Q: The target is an LXG domain-containing protein from Ligilactobacillus.

Target sequence: MKKKADLGHYLQTITDILQATEDMGGNLNSYFDLANGVATDKKELSADQYAQIQESFSQGIEVYQQNMAKLEKISAPVAIIGPHKQLVKAYRDFVAGCEKMHASIDYSGQKIDGPAFKESEQEQSDAMDHVNAHIGRIMQRVG

Starting minibinder: EEEETKEERAERRAREMKLKILALKVALLAIKGDDEESIQLLFRISRLVVRFLRSYGGGSGKEEVEAFREYVEEVLQ

Folding the sequences together gives this model.
Amino acid sequence: MKKKADLGHYLQTITDILQATEDMGGNLNSYFDLANGVATDKKELSADQYAQIQESFSQGIEVYQQNMAKLEKISAPVAIIGPHKQLVKAYRDFVAGCEKMHASIDYSGQKIDGPAFKESEQEQSDAMDHVNAHIGRIMQRVG
Amino acid sequence: EEEETKEERAERRAREMKLKILALKVALLAIKGDDEESIQLLFRISRLVVRFLRSYGGGSGKEEVEAFREYVEEVLQ
């Protein structure tokens, strides 16, 4: 009973973090598409659109930072401490990629550093692939 | 075609993550179960999701998700 409750709490926390990450990704997708159009196709956006991207990316990063803090704080069951630490590192790399993308945009100057934006996108993608892999490793060990 | 576009990779990753979230929810049901046989069945299903994703990681995400859903529904009947 006590062991089941501890594992249950851990898995519930991981599930909530992943669901929040997926939900936020969905909410930010349209703003990413706008910024990507500037970085990739040299499209132009209005000042209002830049403000919307800035606000949305800031909100997303705050949620991701809160998720990262939860991952760093929670105690993993002994059998999965290794994969858990790797998950935390991968999630931290994801957050860093998001922060880099946010920093690649000069909102007031209405410009995007295309190379920095594209590099940060690749960093987010690579980090999330690692998150996926480590979740799989955790799941293999809990059965 | 051997090469996956950035958009295709992102879509595959999102599908894989959604499947893993589902598998975690199944594992949580197993942990809350009172019956040892049901608990073992639910953990087996959770592990099969992980193995399924590894086997179909390069394929269509929609087909893989539907195949997994059908399998889970069959086992849980």

A: All structures and outcomes here come from computation, not experiment.

Q: Does K20→R + L28→K in the binder strengthen binding?

A: No, predicted binding is far weaker, with no reliable bound arrangement. In the first helix, K20 lay against target N132 and I135, and L28 against target G8, L11 and Q12. Charge may suit the latter patch poorly, though either mutation could be responsible.

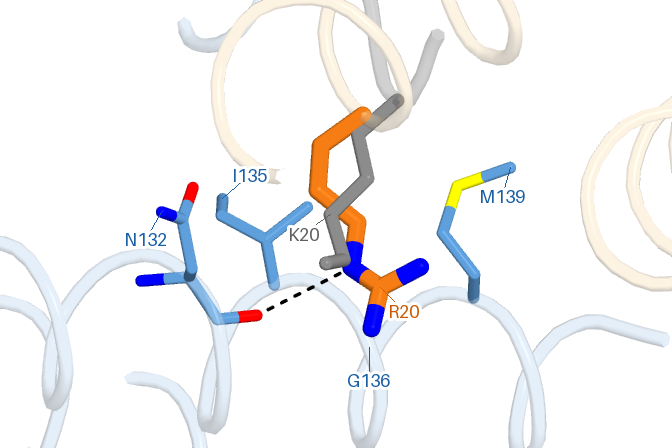
K20→R near target N132 and I135, with old side chains gray, new ones orange and target residues blue. The close-ups each come from a single predicted structure, whose polar contacts are dashed; the text goes by what most predictions agree on, which may be fewer bonds.

Q: Against the starting design, does M17→I + K20→L improve binding?

A: Yes, predicted binding improves, making this the incumbent. I17 keeps target L18 and E22 but leaves N132. L20 gives up lysine's hydrogen bond to the target N132 backbone, yet still touches N132 and I135 and adds L18. Better hydrophobic packing plausibly outweighs the lost bond.

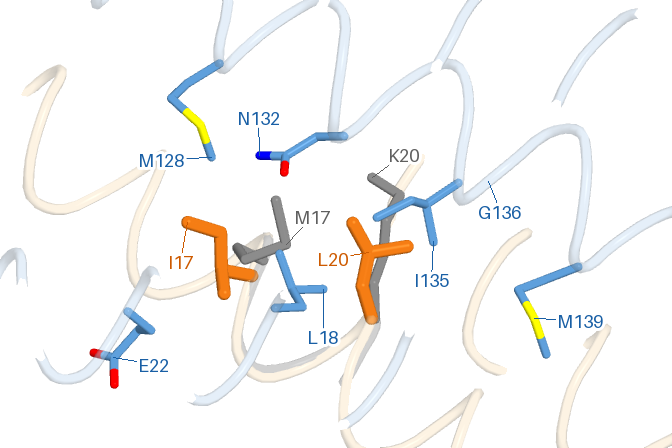
M17→I + K20→L beside target L18, E22, N132 and I135.

Q: Say we introduce A14→S + L28→I. Gain, loss or no real change?

A: A predicted gain, and both carry forward. Alanine had no steady contact, whereas serine's hydroxyl hydrogen-bonds to target E22. I28 retains target L11 and Q12 while losing G8. The new bond may help, but the contributions cannot be separated.

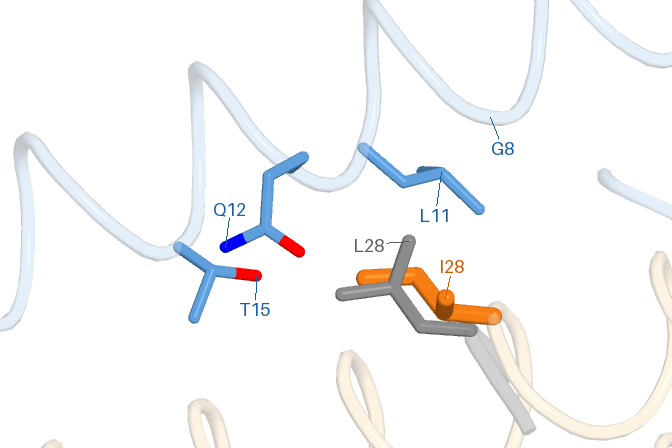
L28→I facing target G8, L11 and Q12.

Q: Does I17→Y + A27→W strengthen binding?

A: No, it is predicted to be far weaker. Y17 adds target M128, N132 and a bond to the L18 backbone. W27 reaches target L11, V142 and G143, where alanine only grazed the surface. However, binder S14 loses target E22 and binder L20 loses target L18, suggesting that the rings disturb the fit.

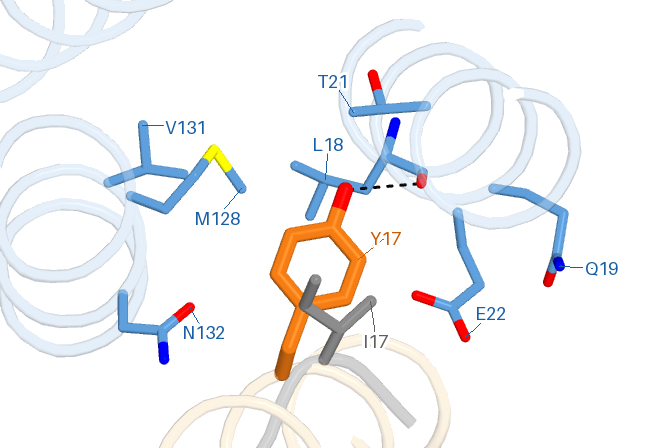
I17→Y among target L18, E22, M128 and N132.

Q: Does I21→A + V50→Q improve on the incumbent?

A: No, predicted binding declines sharply, and the model finds no convincing complex. I21 covered target L18 and Q19, while V50, in the second helix, covered target G136, M139 and Q140. Shrinking one and making the other polar probably sacrifices hydrophobic packing.

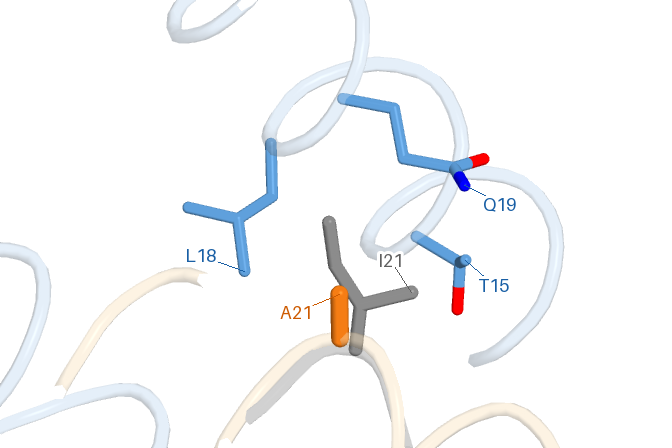
I21→A opposite target T15, L18 and Q19.

Q: And L20→F + R51→L: gain or loss?

A: A predicted loss. F20 trades target L18 for G136, and binder V50 loses target G136 and Q140. R51 only brushed target Q140, and L51 has no steady partner. The rigid ring may fit less well than leucine.

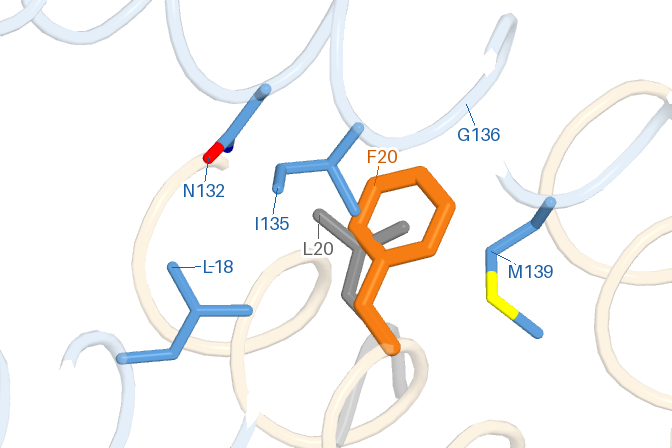
L20→F near target L18, N132, I135 and G136.

Q: Does R13→H + L24→E + F43→K strengthen binding?

A: No, predicted binding weakens. H13 replaces the salt bridge to target D129 with a hydrogen bond. E24 bonds to target T15 and loses L11, putting a charge beside nonpolar I14 and M139. K43 largely abandons phenylalanine's contact with target V142 and G143. Any of these could cost.

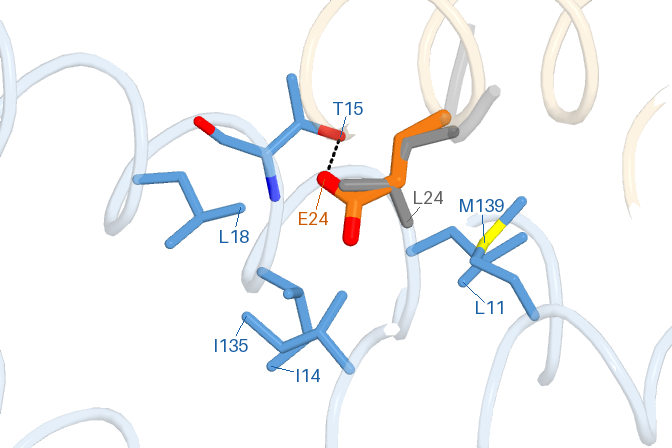
L24→E among target L11, I14, T15 and M139.

Q: Is K6→I + I21→Q an improvement on the incumbent?

A: No, predicted binding is on a par, so the incumbent stays. I6 still touches target E121 but cannot form lysine's salt bridge. Q21 keeps target L18 and hydrogen-bonds to Q19, perhaps offsetting losses that include the bond from binder S14 to target E22.

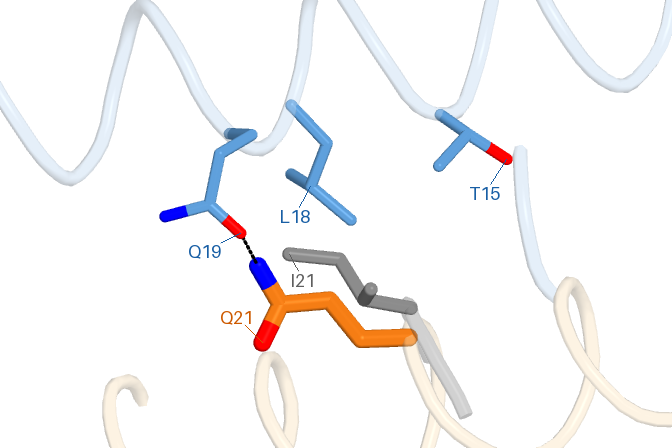
I21→Q beside target L18 and Q19.

Q: Suppose we make I21→V + I39→L. Gain or loss?

A: A predicted loss. V21 touches target L18 and Q19 as isoleucine did, and L39 gives up only a faint contact with target K4. That explains little, although binder F43 also slips off target V142 and G143.

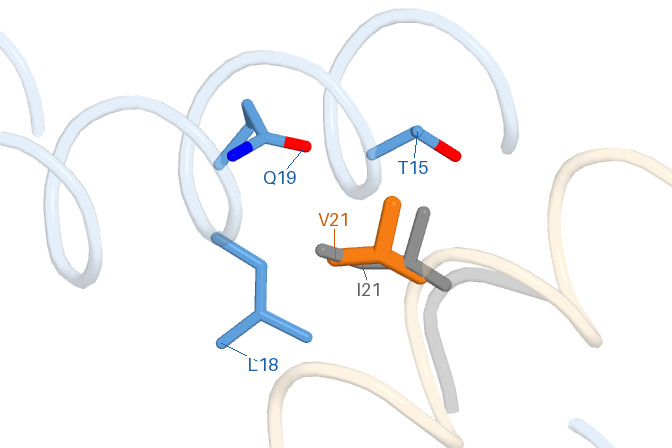
I21→V against target L18 and Q19.

Q: Does L24→M + R54→M + L76→I strengthen binding?

A: Yes, it is predicted to, and this mutant becomes the incumbent. M24 keeps target I14, T15 and M139, exchanging L11 for I135. M54 meets target G136, where arginine had no steady contact. Position 76, in the third helix, stays off the interface. Flexible, nonpolar methionines may follow this surface better, though no mutation is isolated.

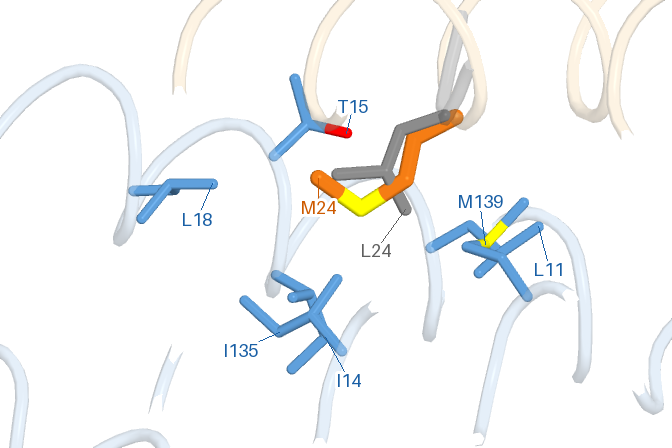
L24→M amid target L11, I14, T15, I135 and M139.

Q: Compared with this incumbent, does I17→E + A27→I improve binding?

A: No, predicted binding falls steeply, leaving no dependable placement. I17 rested on target L18 and E22, so glutamate might be repelled by E22. Isoleucine might also crowd target L11 and M139, which A27 only skimmed.

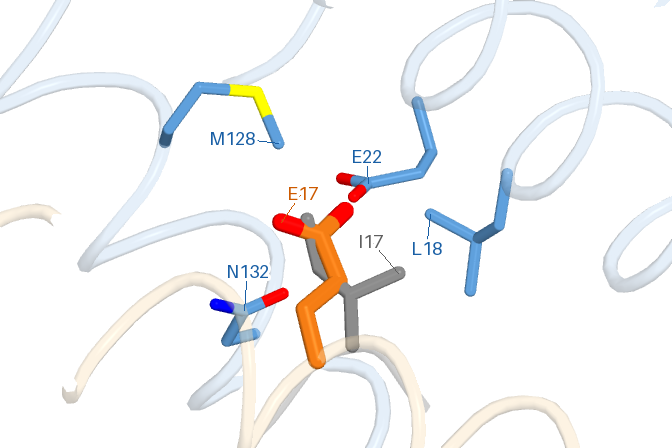
I17→E near target L18 and E22.

Q: Say we introduce R13→N + I17→Y. Gain or loss?

A: A large predicted loss. N13 hydrogen-bonds to target D129 but loses the salt bridge and the contacts with S125 and M128. Y17 again spreads onto target M128 and N132, while binder S14 and L20 again lose target E22 and L18. The repetition points toward tyrosine disrupting its neighbors.

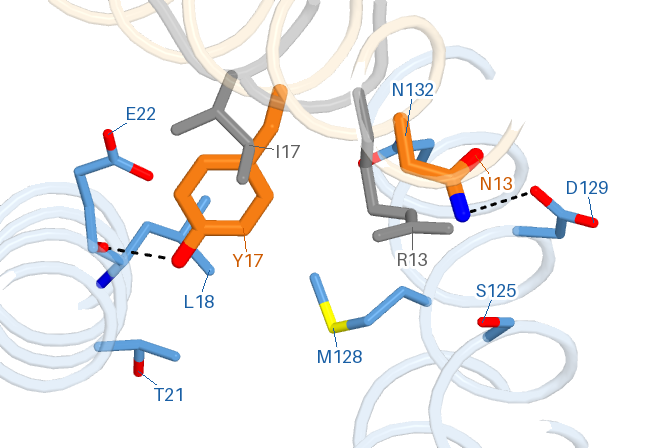
R13→N + I17→Y around target L18, E22, D129 and N132.

Q: Does I28→T + I31→W strengthen binding?

A: No, predicted binding gets weaker. Smaller, polar T28 hardly reaches target L11 and Q12, which isoleucine covered. W31 keeps target L7 and G8 but loses K4. This end of the first helix probably sits less snugly.

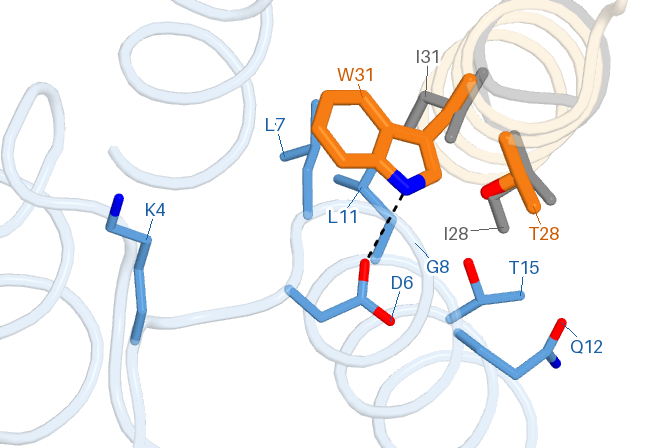
I28→T + I31→W along target K4, L7, G8, L11 and Q12.

Q: Does I28→V + S46→Y improve on the incumbent?

A: No, predicted binding declines greatly. V28 keeps target L11 but loses Q12. S46 scarcely met target M139, whereas Y46 bonds to its backbone and touches G143. Meanwhile binder F43 loses target V142 and G143, and binder V50 loses target M139, so tyrosine may displace the second helix.

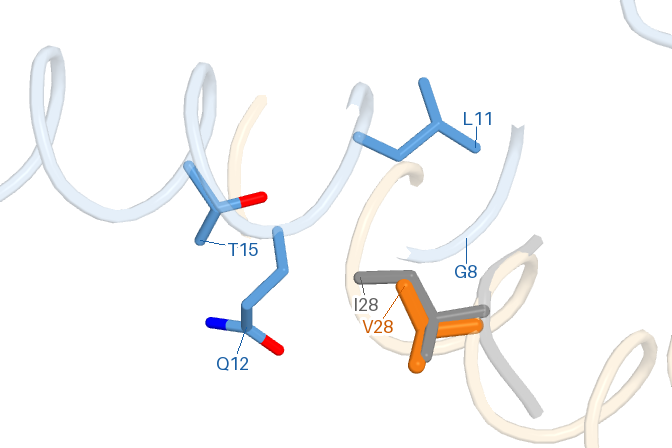
I28→V opposite target L11 and Q12.

Q: What about L20→F + M54→L: gain or loss?

A: A predicted loss. F20 again swaps target L18 for G136, while position 54 shifts from target G136 to Q140. Binder I17 also loses target L18. Both phenylalanine mutants fare worse, suggesting that leucine suits position 20 better.

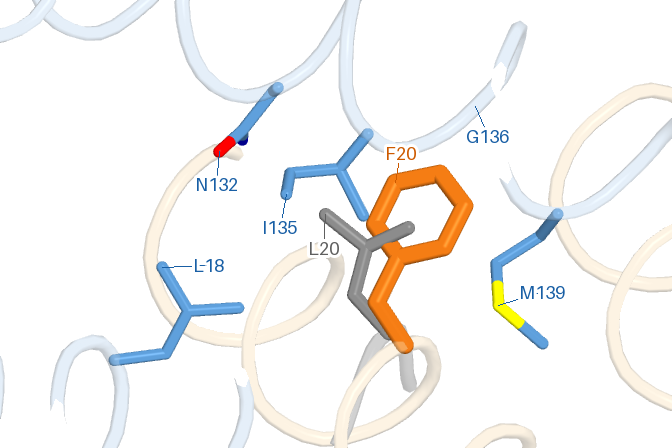
L20→F beside target L18, I135 and G136.

Q: Does K25→H + R47→Y strengthen binding?

A: No, predicted binding is much weaker. H25 contacts target T15 more fully than lysine did, but Y47 loses arginine's light touch on target M139, Q140 and V142. Binder F43 again leaves target V142 and G143, which may matter more.

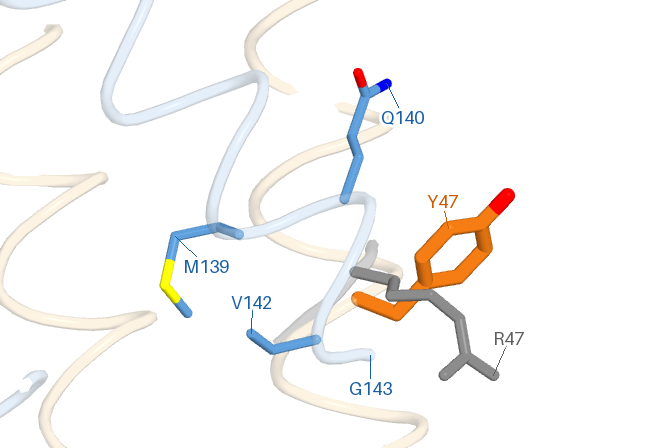
R47→Y near target M139, Q140, V142 and G143.

Q: Does R13→Q + I31→L improve on the incumbent?

A: No, predicted binding is about level, and neither is kept. Q13 loses the salt bridge but hydrogen-bonds to target D129 and the S125 backbone. L31 keeps target K4 and L7, losing G8 but adding a backbone bond to K4. These exchanges may balance out.

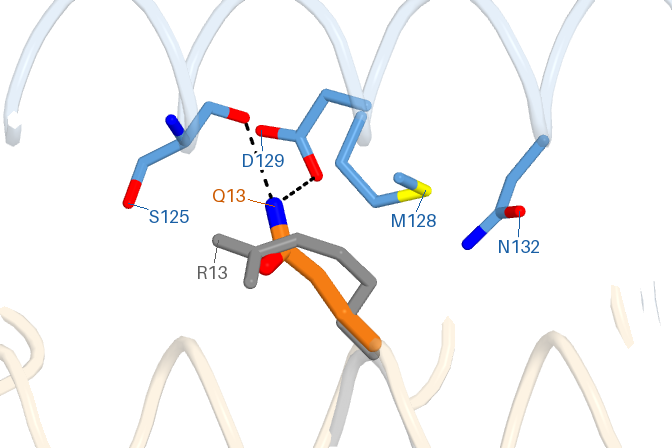
R13→Q among target S125, M128, D129 and N132.

Q: Which design is best overall?

A: The one carrying A14→S + M17→I + K20→L + L24→M + L28→I + R54→M + L76→I. It is predicted to bind far better than the start, with a confidently modelled interface.

Final sequence: EEEETKEERAERRSREIKLLILAMKVAILAIKGDDEESIQLLFRISRLVVRFLMSYGGGSGKEEVEAFREYVEEVIQ

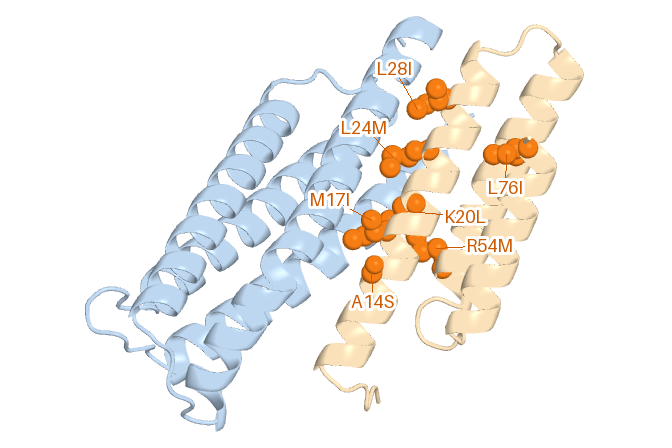
The final complex, with the target pale blue, the binder pale orange and mutated side chains as orange spheres.

Q: What does this target want from a binder?

A: The predictions favor a stripe of medium-sized hydrophobic side chains along the binder's first helix. I17, L20 and I21 surround target L18, M24 spans target I14, T15, I135 and M139, and I28 and I31 cover the target's surface from K4 to Q12. From the second helix, F43, V50 and M54 supply nonpolar contact between target G136 and G143.

Polar partners are favored at the margins: binder S14 for target E22, K6 for target E121, and R9 and R13 for target D129. Some substitutions look tolerable, as mutants with glutamine at 13 or 21 hold level.

The predictions disfavor charge at binder positions 17, 20, 24 and 28, small side chains at 21 and 28, and aromatic rings at 17, 20, 27, 31, 46 and 47, although each appears only alongside other mutations. Above all, they argue against adding contacts that dislodge L20 or F43 from the target.